Nanobody design against a DUF2577 domain-containing protein

The site on this DUF2577 domain-containing protein posed a problem of mixed chemistry. Aromatic and aliphatic side chains lay alongside acidic residues, accessible strand backbone and polar loops. A binder had to cover nonpolar surface while leaving the neighboring polar groups either a partner or access to water.

Target sequence: MLDIIKKASLSAVGSTNPVAVQYGTVTSVHPLEVNVDQRFSLTEDFLVVGESMTEYKLTISGEEYIIRKGLAIGDTVLLIRYQGGQTYLVLDRLVKHHDSAGRND

Starting nanobody (VHH) sequence: QVQLVESGGGLVQAGGSLRLSCAASGITGPLVYDGWYRQAPGKERELVAGINVESGRTYYADSVKGRFTISRDNAKNTVYLQMNSLKPEDTAVYYCAARTYSDGHEQYWGQGTQVTVSS

Predicted complex (target, then binder):
């Protein structure tokens, strides 16, 4: 009896789509599309993009310098699912760690 | 069982037009998104156009803006892609995708329809 009640309670909470951390892959940039855990794709209406994920340029003496590149196809991103599950925050771009002596990748 | 059935593909001369249709059946949760994707031989599948079901907002890849129009008949659960001014580089298998939201997001794919644009 207790195990059935516990499973039913956990299922009920899960159906509310609580806040979760997930990974995504950028599959398009114009328009922005992110594939979540290789299961489904989200376009801009379902994404909130952190400012640090956008391109940042400086113009000095009439010349442009790209200081930070925007999201690119193939980038792995850290996603925060909002409560309710409809909207995802693109929080950060993930990179592989490379040691300097034995670089692989 | 959810089914997406594409139709309207075929062979067309450059500069011509085609209209693709994708009819969805067996959908049990709210539809929230429809999209058209394409895959040319040796290339990855790419987003062509998408539509938010609730808002009606549309999205287009830069390569098709001004030439392609996505639209939806909500009563029939059918999404369309009007393709004008077709180019040989538009040659690909076109897939529709639908995403539902009820107990989480679920995305479904059609079988694909071939579009071939000859020069």
């Amino acid at each position: 009896m207790l195990d059935i009640i516990k499973k039913a309670s956990l299922s009920a909470v899960g159906s509310t789509n609580p806040v979760a951390v997930q990974y995504g892959t950028v599959t398009s940039v114009h328009p922005l599309e992110v594939n979540v855990d290789q299961r489904f794709s989200l376009t801009e209406d379902f994404l909130v993009v952190g400012e640090s994920m956008t391109e940042y340029k400086l113009t000095i003496s009439g010349e442009e310098y790209i200081i930070r590149k925007g999201l690119a196809i193939g980038d792995t991103v850290l996603l925060i699912r909002y409560q309710g599950g409809q909207t995802y925050l693109v929080l950060d771009r993930l990179v592989k760690h490379h040691d300097s002596a034995g670089r692989n990748d | 069982q959810v089914q997406l059935v594409e139709s309207g593909g075929g062979l067309v001369q450059a500069g011509g037009s085609l209209r693709l249709s994708c009819a969805a059946s067996g959908i049990t949760g709210p539809l929230v998104y429809d999209g058209w994707y394409r895959q040319a031989p040796g290339k990855e599948r790419e987003l062509v156009a998408g539509i938010n079901v609730e808002s009606g907002r549309t999205y287009y890849a830069d390569s098709v803006k001004g030439r392609f129009t996505i639209s939806r008949d909500n009563a029939k659960n059918t999404v369309y892609l009007q393709m004008n001014s077709l180019k040989p580089e538009d040659t690909a298998v076109y897939y529709c995708a639908a995403r539902t939201y009820s107990d989480g997001h679920e995305q479904y794919w059609g079988q694909g329809t071939q579009v071939t644009v000859s020069s």

All structures and binding outcomes described here were computed, not measured. Residues are numbered sequentially along each chain, not by an antibody scheme.

In the starting model, binder CDR2 residues N52, R57 and Y59 gathered around target D45, and CDR1 residue Y33 rested on target T43. Framework residues Y37 and L47 met target E33, while CDR3 reached target F40, S41 and the loop from G84 to Q86. Each design was made from the best one so far, called the template. All mutations were in the binder.

Predicted binding by the Y59F+Y101F variant surpassed that of the starting design. In CDR2, F59 gave up the tyrosine's hydrogen bonds to target D45 and its contact with T43, but stayed against P31, E44 and D45. In CDR3, F101 lost hydrogen bonds to target N17 and G84 while remaining on G85 and Q86. Binder Y33 also gained contact with target F46. The hydroxyls appeared dispensable, although neither mutation could be credited alone. This design became the template.

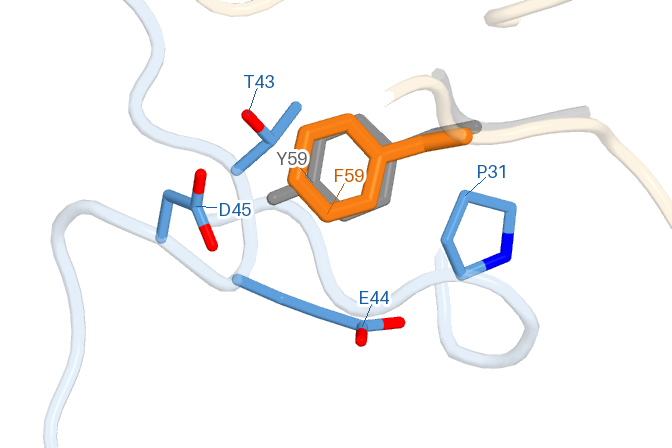
Y59F beside target P31, T43, E44 and D45, with the old side chain gray, the new one orange and target residues blue. Dashes in these pictures mark polar contacts in a single prediction; some don't hold up in repeat predictions, and the text doesn't count them.

The next change was H105Y in CDR3, and the modelled hold on the target was far looser. The histidine had touched target F40, L42 and Q86 and formed a hydrogen bond to the backbone of G85. The variant could not be placed reliably, so there were no new contacts to compare. The larger ring may have lacked room in this template.

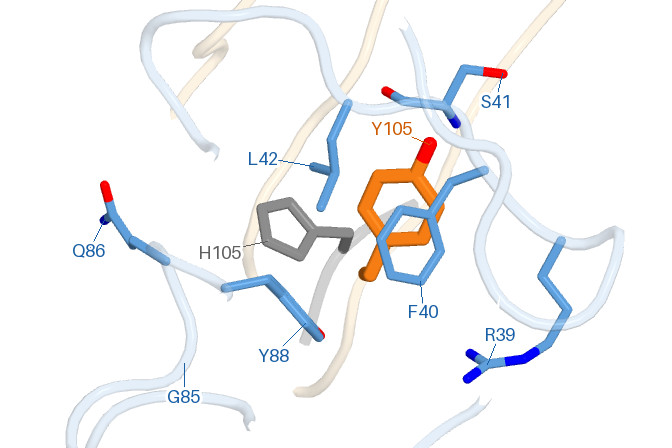
H105Y overlaid on the template's pose, near target F40, L42, G85 and Q86.

For Y33I+S55G, the binding prediction was a large loss. Y33 in CDR1 had lain against target T43 and F46, whereas S55 in CDR2 only grazed target D45. No dependable pose emerged. Losing the aromatic ring was a plausible cause, but glycine could also have made CDR2 more flexible, and the effects could not be separated.

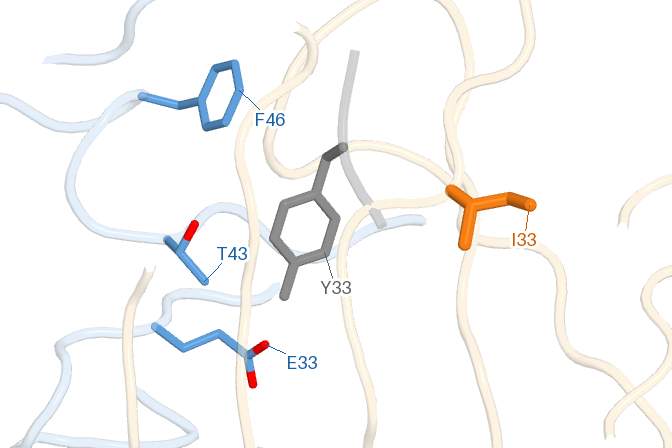
Y33I overlaid on the template's pose, near target E33, T43 and F46.

Computed binding by the H105L variant fell far behind that of the template. Leucine offered nonpolar surface for target F40 and L42, but had neither histidine's flat ring nor a way to bond to the target's G85 backbone. The model found no convincing arrangement, which suggested that hydrophobicity alone was not enough at this position.

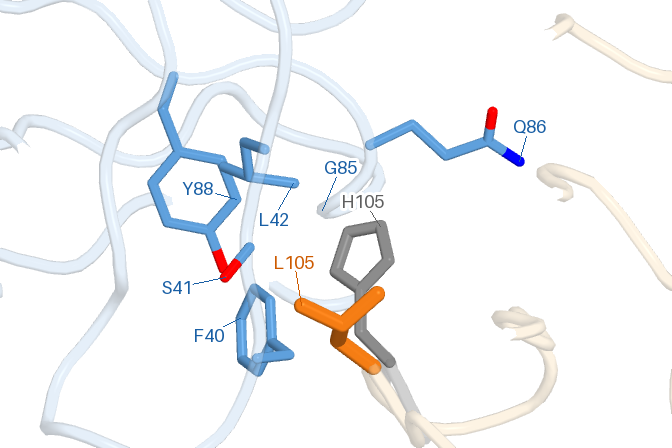
H105L overlaid on the template's pose, near target F40, L42, G85 and Y88.

With R99L in CDR3, the predicted hold was tighter. Arginine had stretched across target F40, L42 and F46 and bonded to the S41 backbone, and leucine kept only the F40 contact. Binder F101 moved off target G85 and onto L42 and F46, and the backbone of binder S102 gained a hydrogen bond to target N17. Removing a long, charged side chain from a nonpolar patch probably let the loop settle more favorably. R99L joined the template.

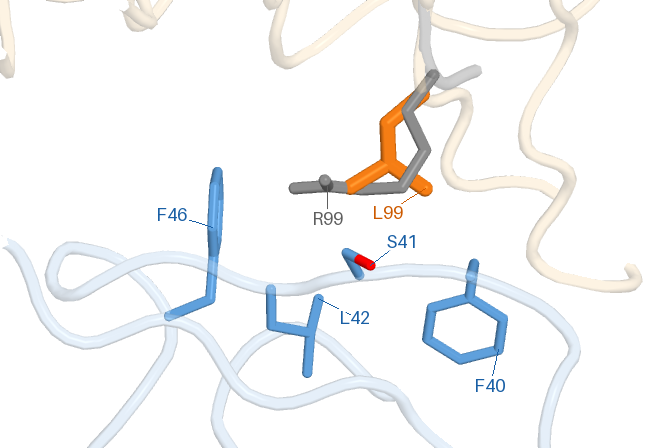
R99L beside target F40, S41, L42 and F46.

The computed binding call for Y33L was a large loss. Leucine still reached target T43 and F46, and binder F59 even gained contact with target T43, so the contacts did not explain the result. A branched side chain may have fitted this surface less closely than a flat ring.

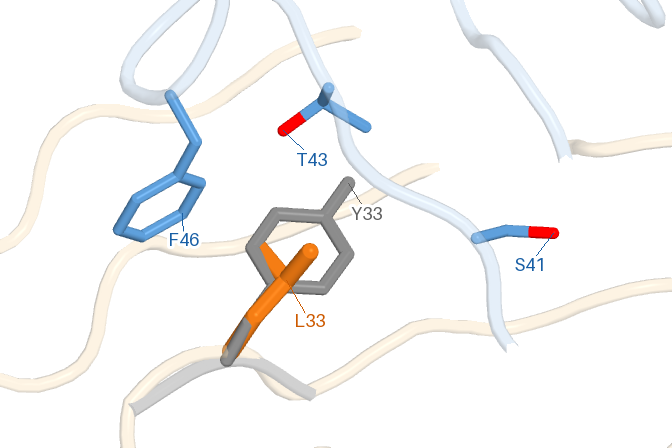
Y33L beside target S41, T43 and F46.

Binding by the Y33F+F101S variant was predicted to trail that of the template. F33 preserved the contacts with target T43 and F46. Serine at 101 abandoned target L42, F46 and Q86 and only brushed N17. New contacts, from binder L99 to target F46 and from the binder's G104 backbone to target N17, evidently did not compensate. The missing ring at 101 was the more visible change, but a cost from removing the Y33 hydroxyl could not be excluded.

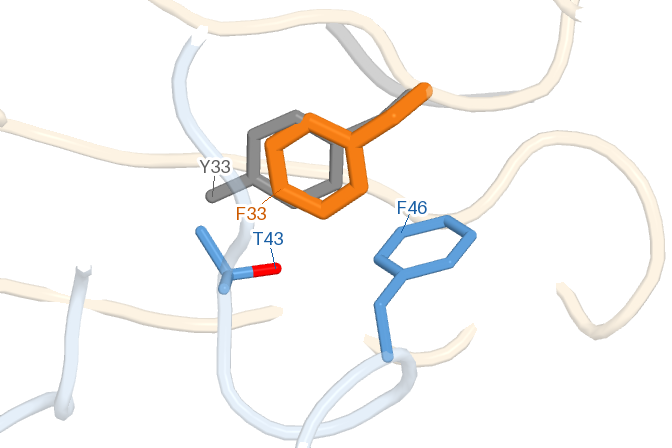
Y33F beside target T43 and F46.

The mutation Q107A, in CDR3, left the modelled hold far looser. Alanine still touched target F40 but could not make glutamine's hydrogen bond to the S41 backbone. Elsewhere in the loop, binder F101, S102 and D103 lost contacts with target L42, N17 and S15, respectively. The glutamine therefore seemed to help fasten CDR3 to the target strand.

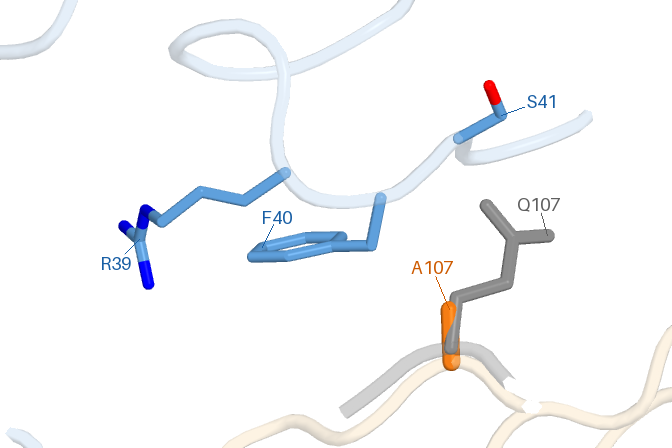
Q107A beside target R39, F40 and S41.

For H105Y, now on the template carrying L99, the binding prediction was a gain. Histidine had contacted target R39, F40, G85 and Y88. Tyrosine spread across target F40, L42, F46, Q86 and Y88 and bonded to the backbone of Q86 in place of G85. Binder F101 left target L42 and F46 and returned to G85, while binder L99 drew back from target F40. The same mutation had fared far worse alongside R99, so the shorter leucine probably freed the patch for tyrosine. This design became the template.

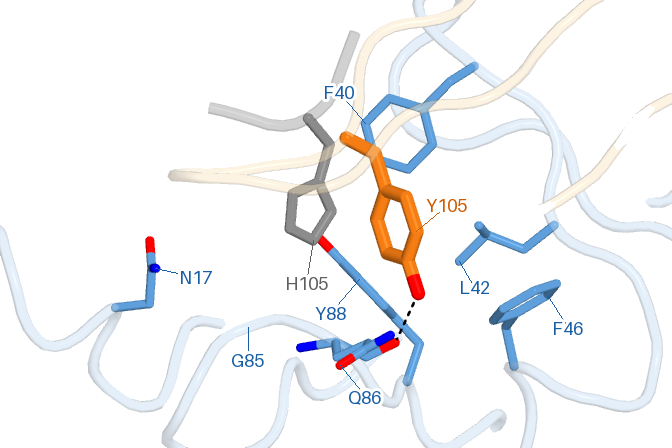
H105Y among target F40, L42, F46, Q86 and Y88.

Predicted binding by the Y33R variant trailed the template's by a wide margin. Arginine kept contact with target F46 and bonded to the S41 backbone, but left T43. The pose shifted, and binder L47 lost target S28. A flexible, charged side chain appeared to be a poor substitute for the ring, even with an added hydrogen bond.

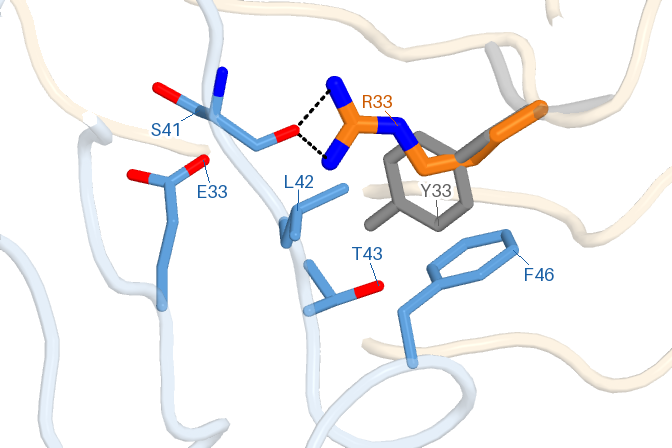
Y33R beside target S41, T43 and F46.

With V32F in CDR1, the expected hold was looser. Valine had touched target F46, and phenylalanine reached both F46 and Q86. Binder Y105, however, lost its own contact with target F46, suggesting that the added ring competed for surface that was already covered.

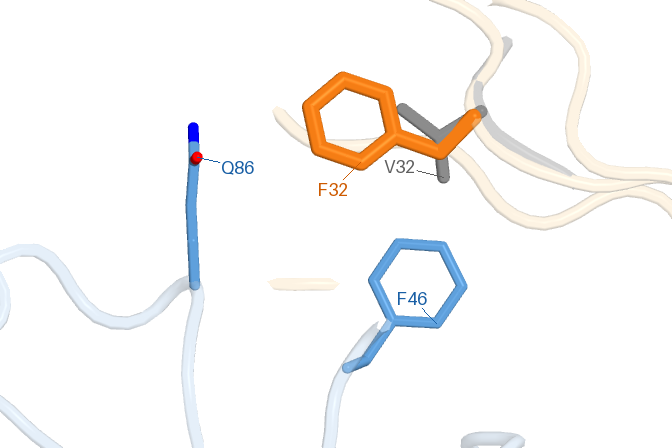
V32F beside target F46 and Q86.

The computed call for F101E+Y105W was a large loss of binding. Glutamate formed a hydrogen bond to target Q86 but left G85. Tryptophan covered the same target residues as tyrosine, with a hydrogen bond to Y88 replacing the one to the Q86 backbone. Either partial burial of a charge or the loss of that backbone bond could have been costly, and this design did not distinguish them.

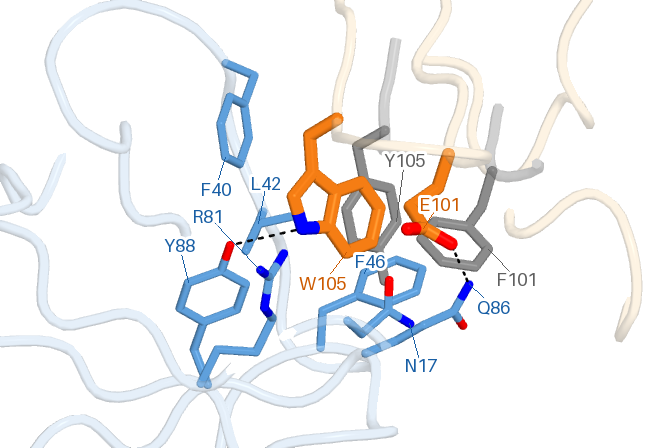
F101E+Y105W among target F40, L42, F46, Q86 and Y88.

Modelled binding by the V32T+Y105K variant fell far short of the template's, and no trustworthy pose was found. Threonine put a hydroxyl where valine had met target F46, and lysine replaced the ring spanning target F40, L42, F46 and Y88 with a charged chain. Both added polarity at a largely nonpolar patch, a likely penalty that could not be assigned to either alone.

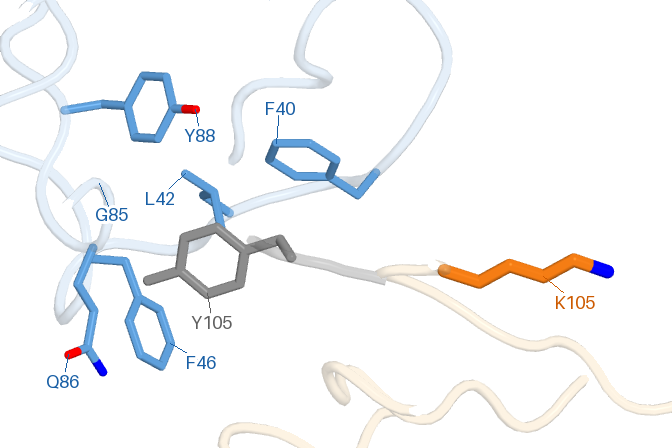
Y105K overlaid on the template's pose, near target F40, L42, F46 and Y88.

The change L99D made the predicted hold far looser. Leucine by then had only glancing contact with target F40, S41 and L42, yet the aspartate variant could not be positioned with confidence. A carboxylate is costly to strip of water, and this location probably offered little in return. Leucine had thus outperformed residues of both charges.

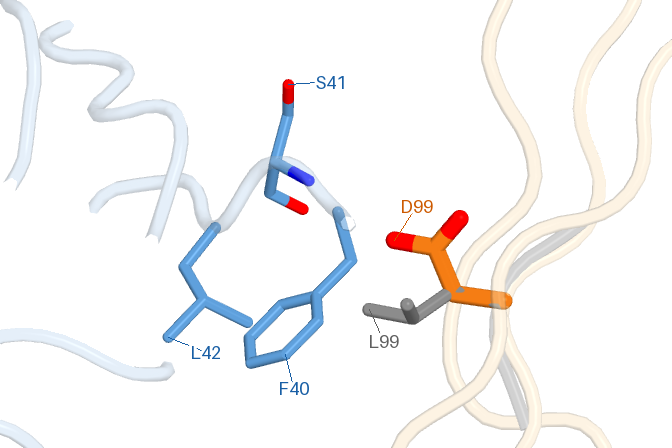
L99D overlaid on the template's pose, near target F40, S41 and L42.

For V32Y+F59H, the binding prediction was a loss. Y32 kept target F46 and added a hydrogen bond to Q86, while H59 retained the phenylalanine's contacts and bonded to target D45. Despite these and other gains, binder Y105 lost target F46 and binder L47 lost target S28. The echo of V32F pointed to crowding at position 32, although H59 may have contributed.

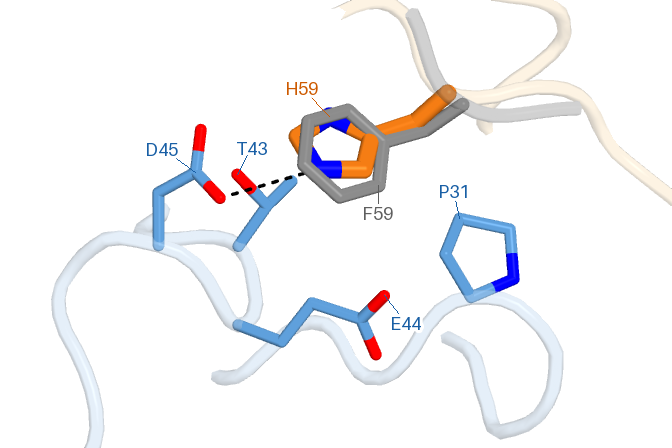
F59H beside target P31, T43, E44 and D45.

Binding by the Q107H variant was computed to lag far behind the template's. Histidine kept both the contact with target F40 and the hydrogen bond to the S41 backbone, and also leaned against S41. These contacts did not account for the drop. Glutamine's particular reach and flexibility may have mattered as much as the bond itself.

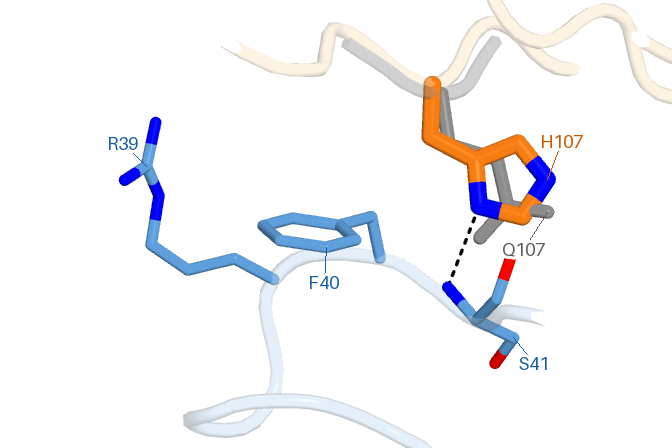
Q107H beside target R39, F40 and S41.

With Y105N, the modelled hold was much looser. Asparagine touched target F40 and bonded to the G85 backbone, as histidine once had, but gave up tyrosine's contacts with L42, F46, Q86 and Y88. Binder L99 regained target F40, and the binder's G104 backbone bonded to target N17. These additions apparently could not replace broad aromatic coverage.

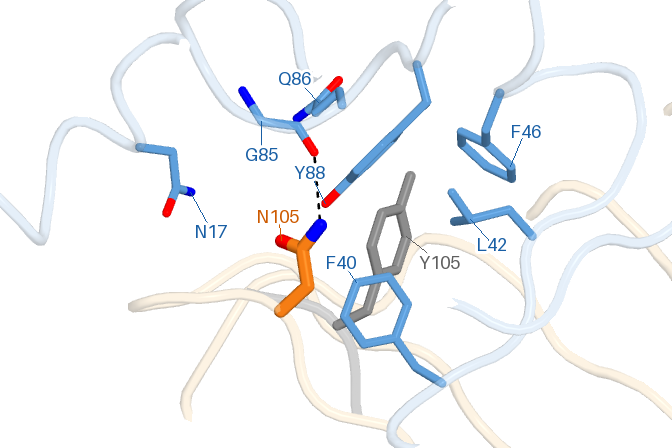
Y105N among target F40, L42, F46, G85 and Y88.

The predicted call for F101S+Q107L was a large loss of binding, with no reliable complex to inspect. Serine removed the ring that had lain on target G85 and Q86, and leucine removed the amide that had bonded to target S41. The result agreed with earlier losses involving these positions, without showing which mutation cost more.

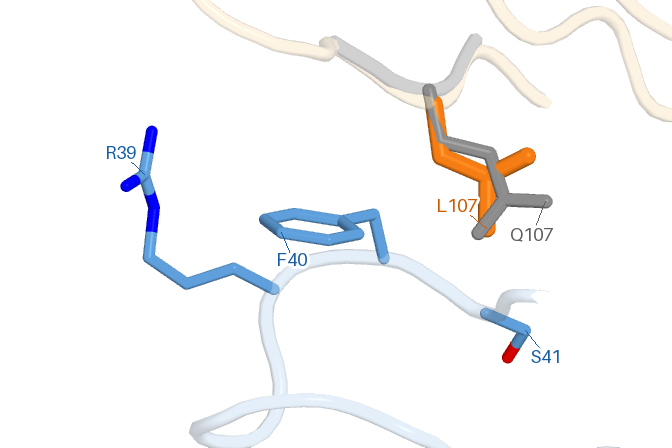
Q107L overlaid on the template's pose, near target R39, F40 and S41.

Predicted binding by the F59I variant resembled that of the template. Isoleucine kept target P31 and traded E44 and D45 for T43. Binder Y33 gained a hydrogen bond to target T43, while binder L47 lost target S28. The exchanges seemed to balance, suggesting that position 59 did not require a ring. The mutation was not carried forward.

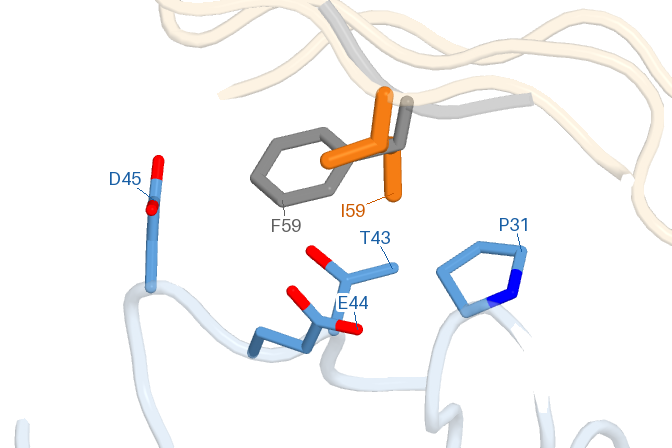
F59I beside target P31, T43, E44 and D45.

The best design overall was Y59F+R99L+Y101F+H105Y. It was predicted to bind far better than the starting nanobody, and its interface was modelled with moderate confidence.

Final nanobody sequence: QVQLVESGGGLVQAGGSLRLSCAASGITGPLVYDGWYRQAPGKERELVAGINVESGRTFYADSVKGRFTISRDNAKNTVYLQMNSLKPEDTAVYYCAALTFSDGYEQYWGQGTQVTVSS

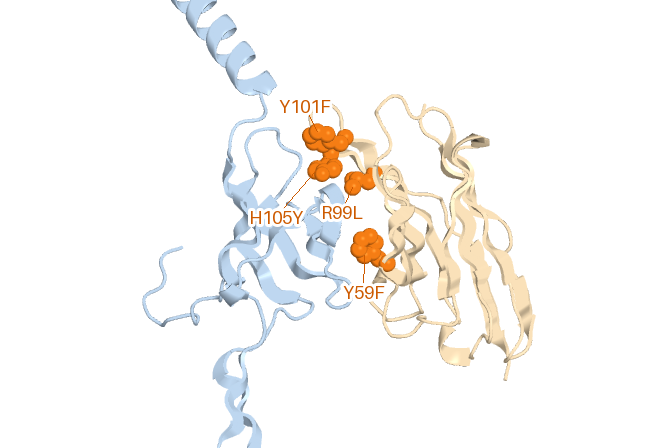
The final complex, with the target pale blue, the binder pale orange and the side chains that differ from the start as orange spheres.

Taken together, the predictions favored a binder that covered the target's F40, L42, F46 and Y88 with tyrosine at 105, whose side chain also bonded to the target's Q86 backbone. That preference appeared only with leucine in place of arginine at 99, so the two positions were best considered together. The predictions also favored keeping binder Y33 against target T43 and F46, and binder Q107 against the target's S41 backbone. Every design that replaced either one fared worse, even when the contacts looked intact.

Around this core, the models favored phenylalanine at binder position 101, though it was only changed in combination, a compact valine at 32, and a nonpolar side chain at 59 against target P31. Polar contacts from binder Y37 to target E33, from N52 and R57 to target D45, and from E106 to target R39 were present but untested. The predictions argued against charge at 99, aliphatic or charged replacements at 33, nonaromatic residues at 105 and bulky rings at 32, and against giving up close nonpolar packing for an extra hydrogen bond.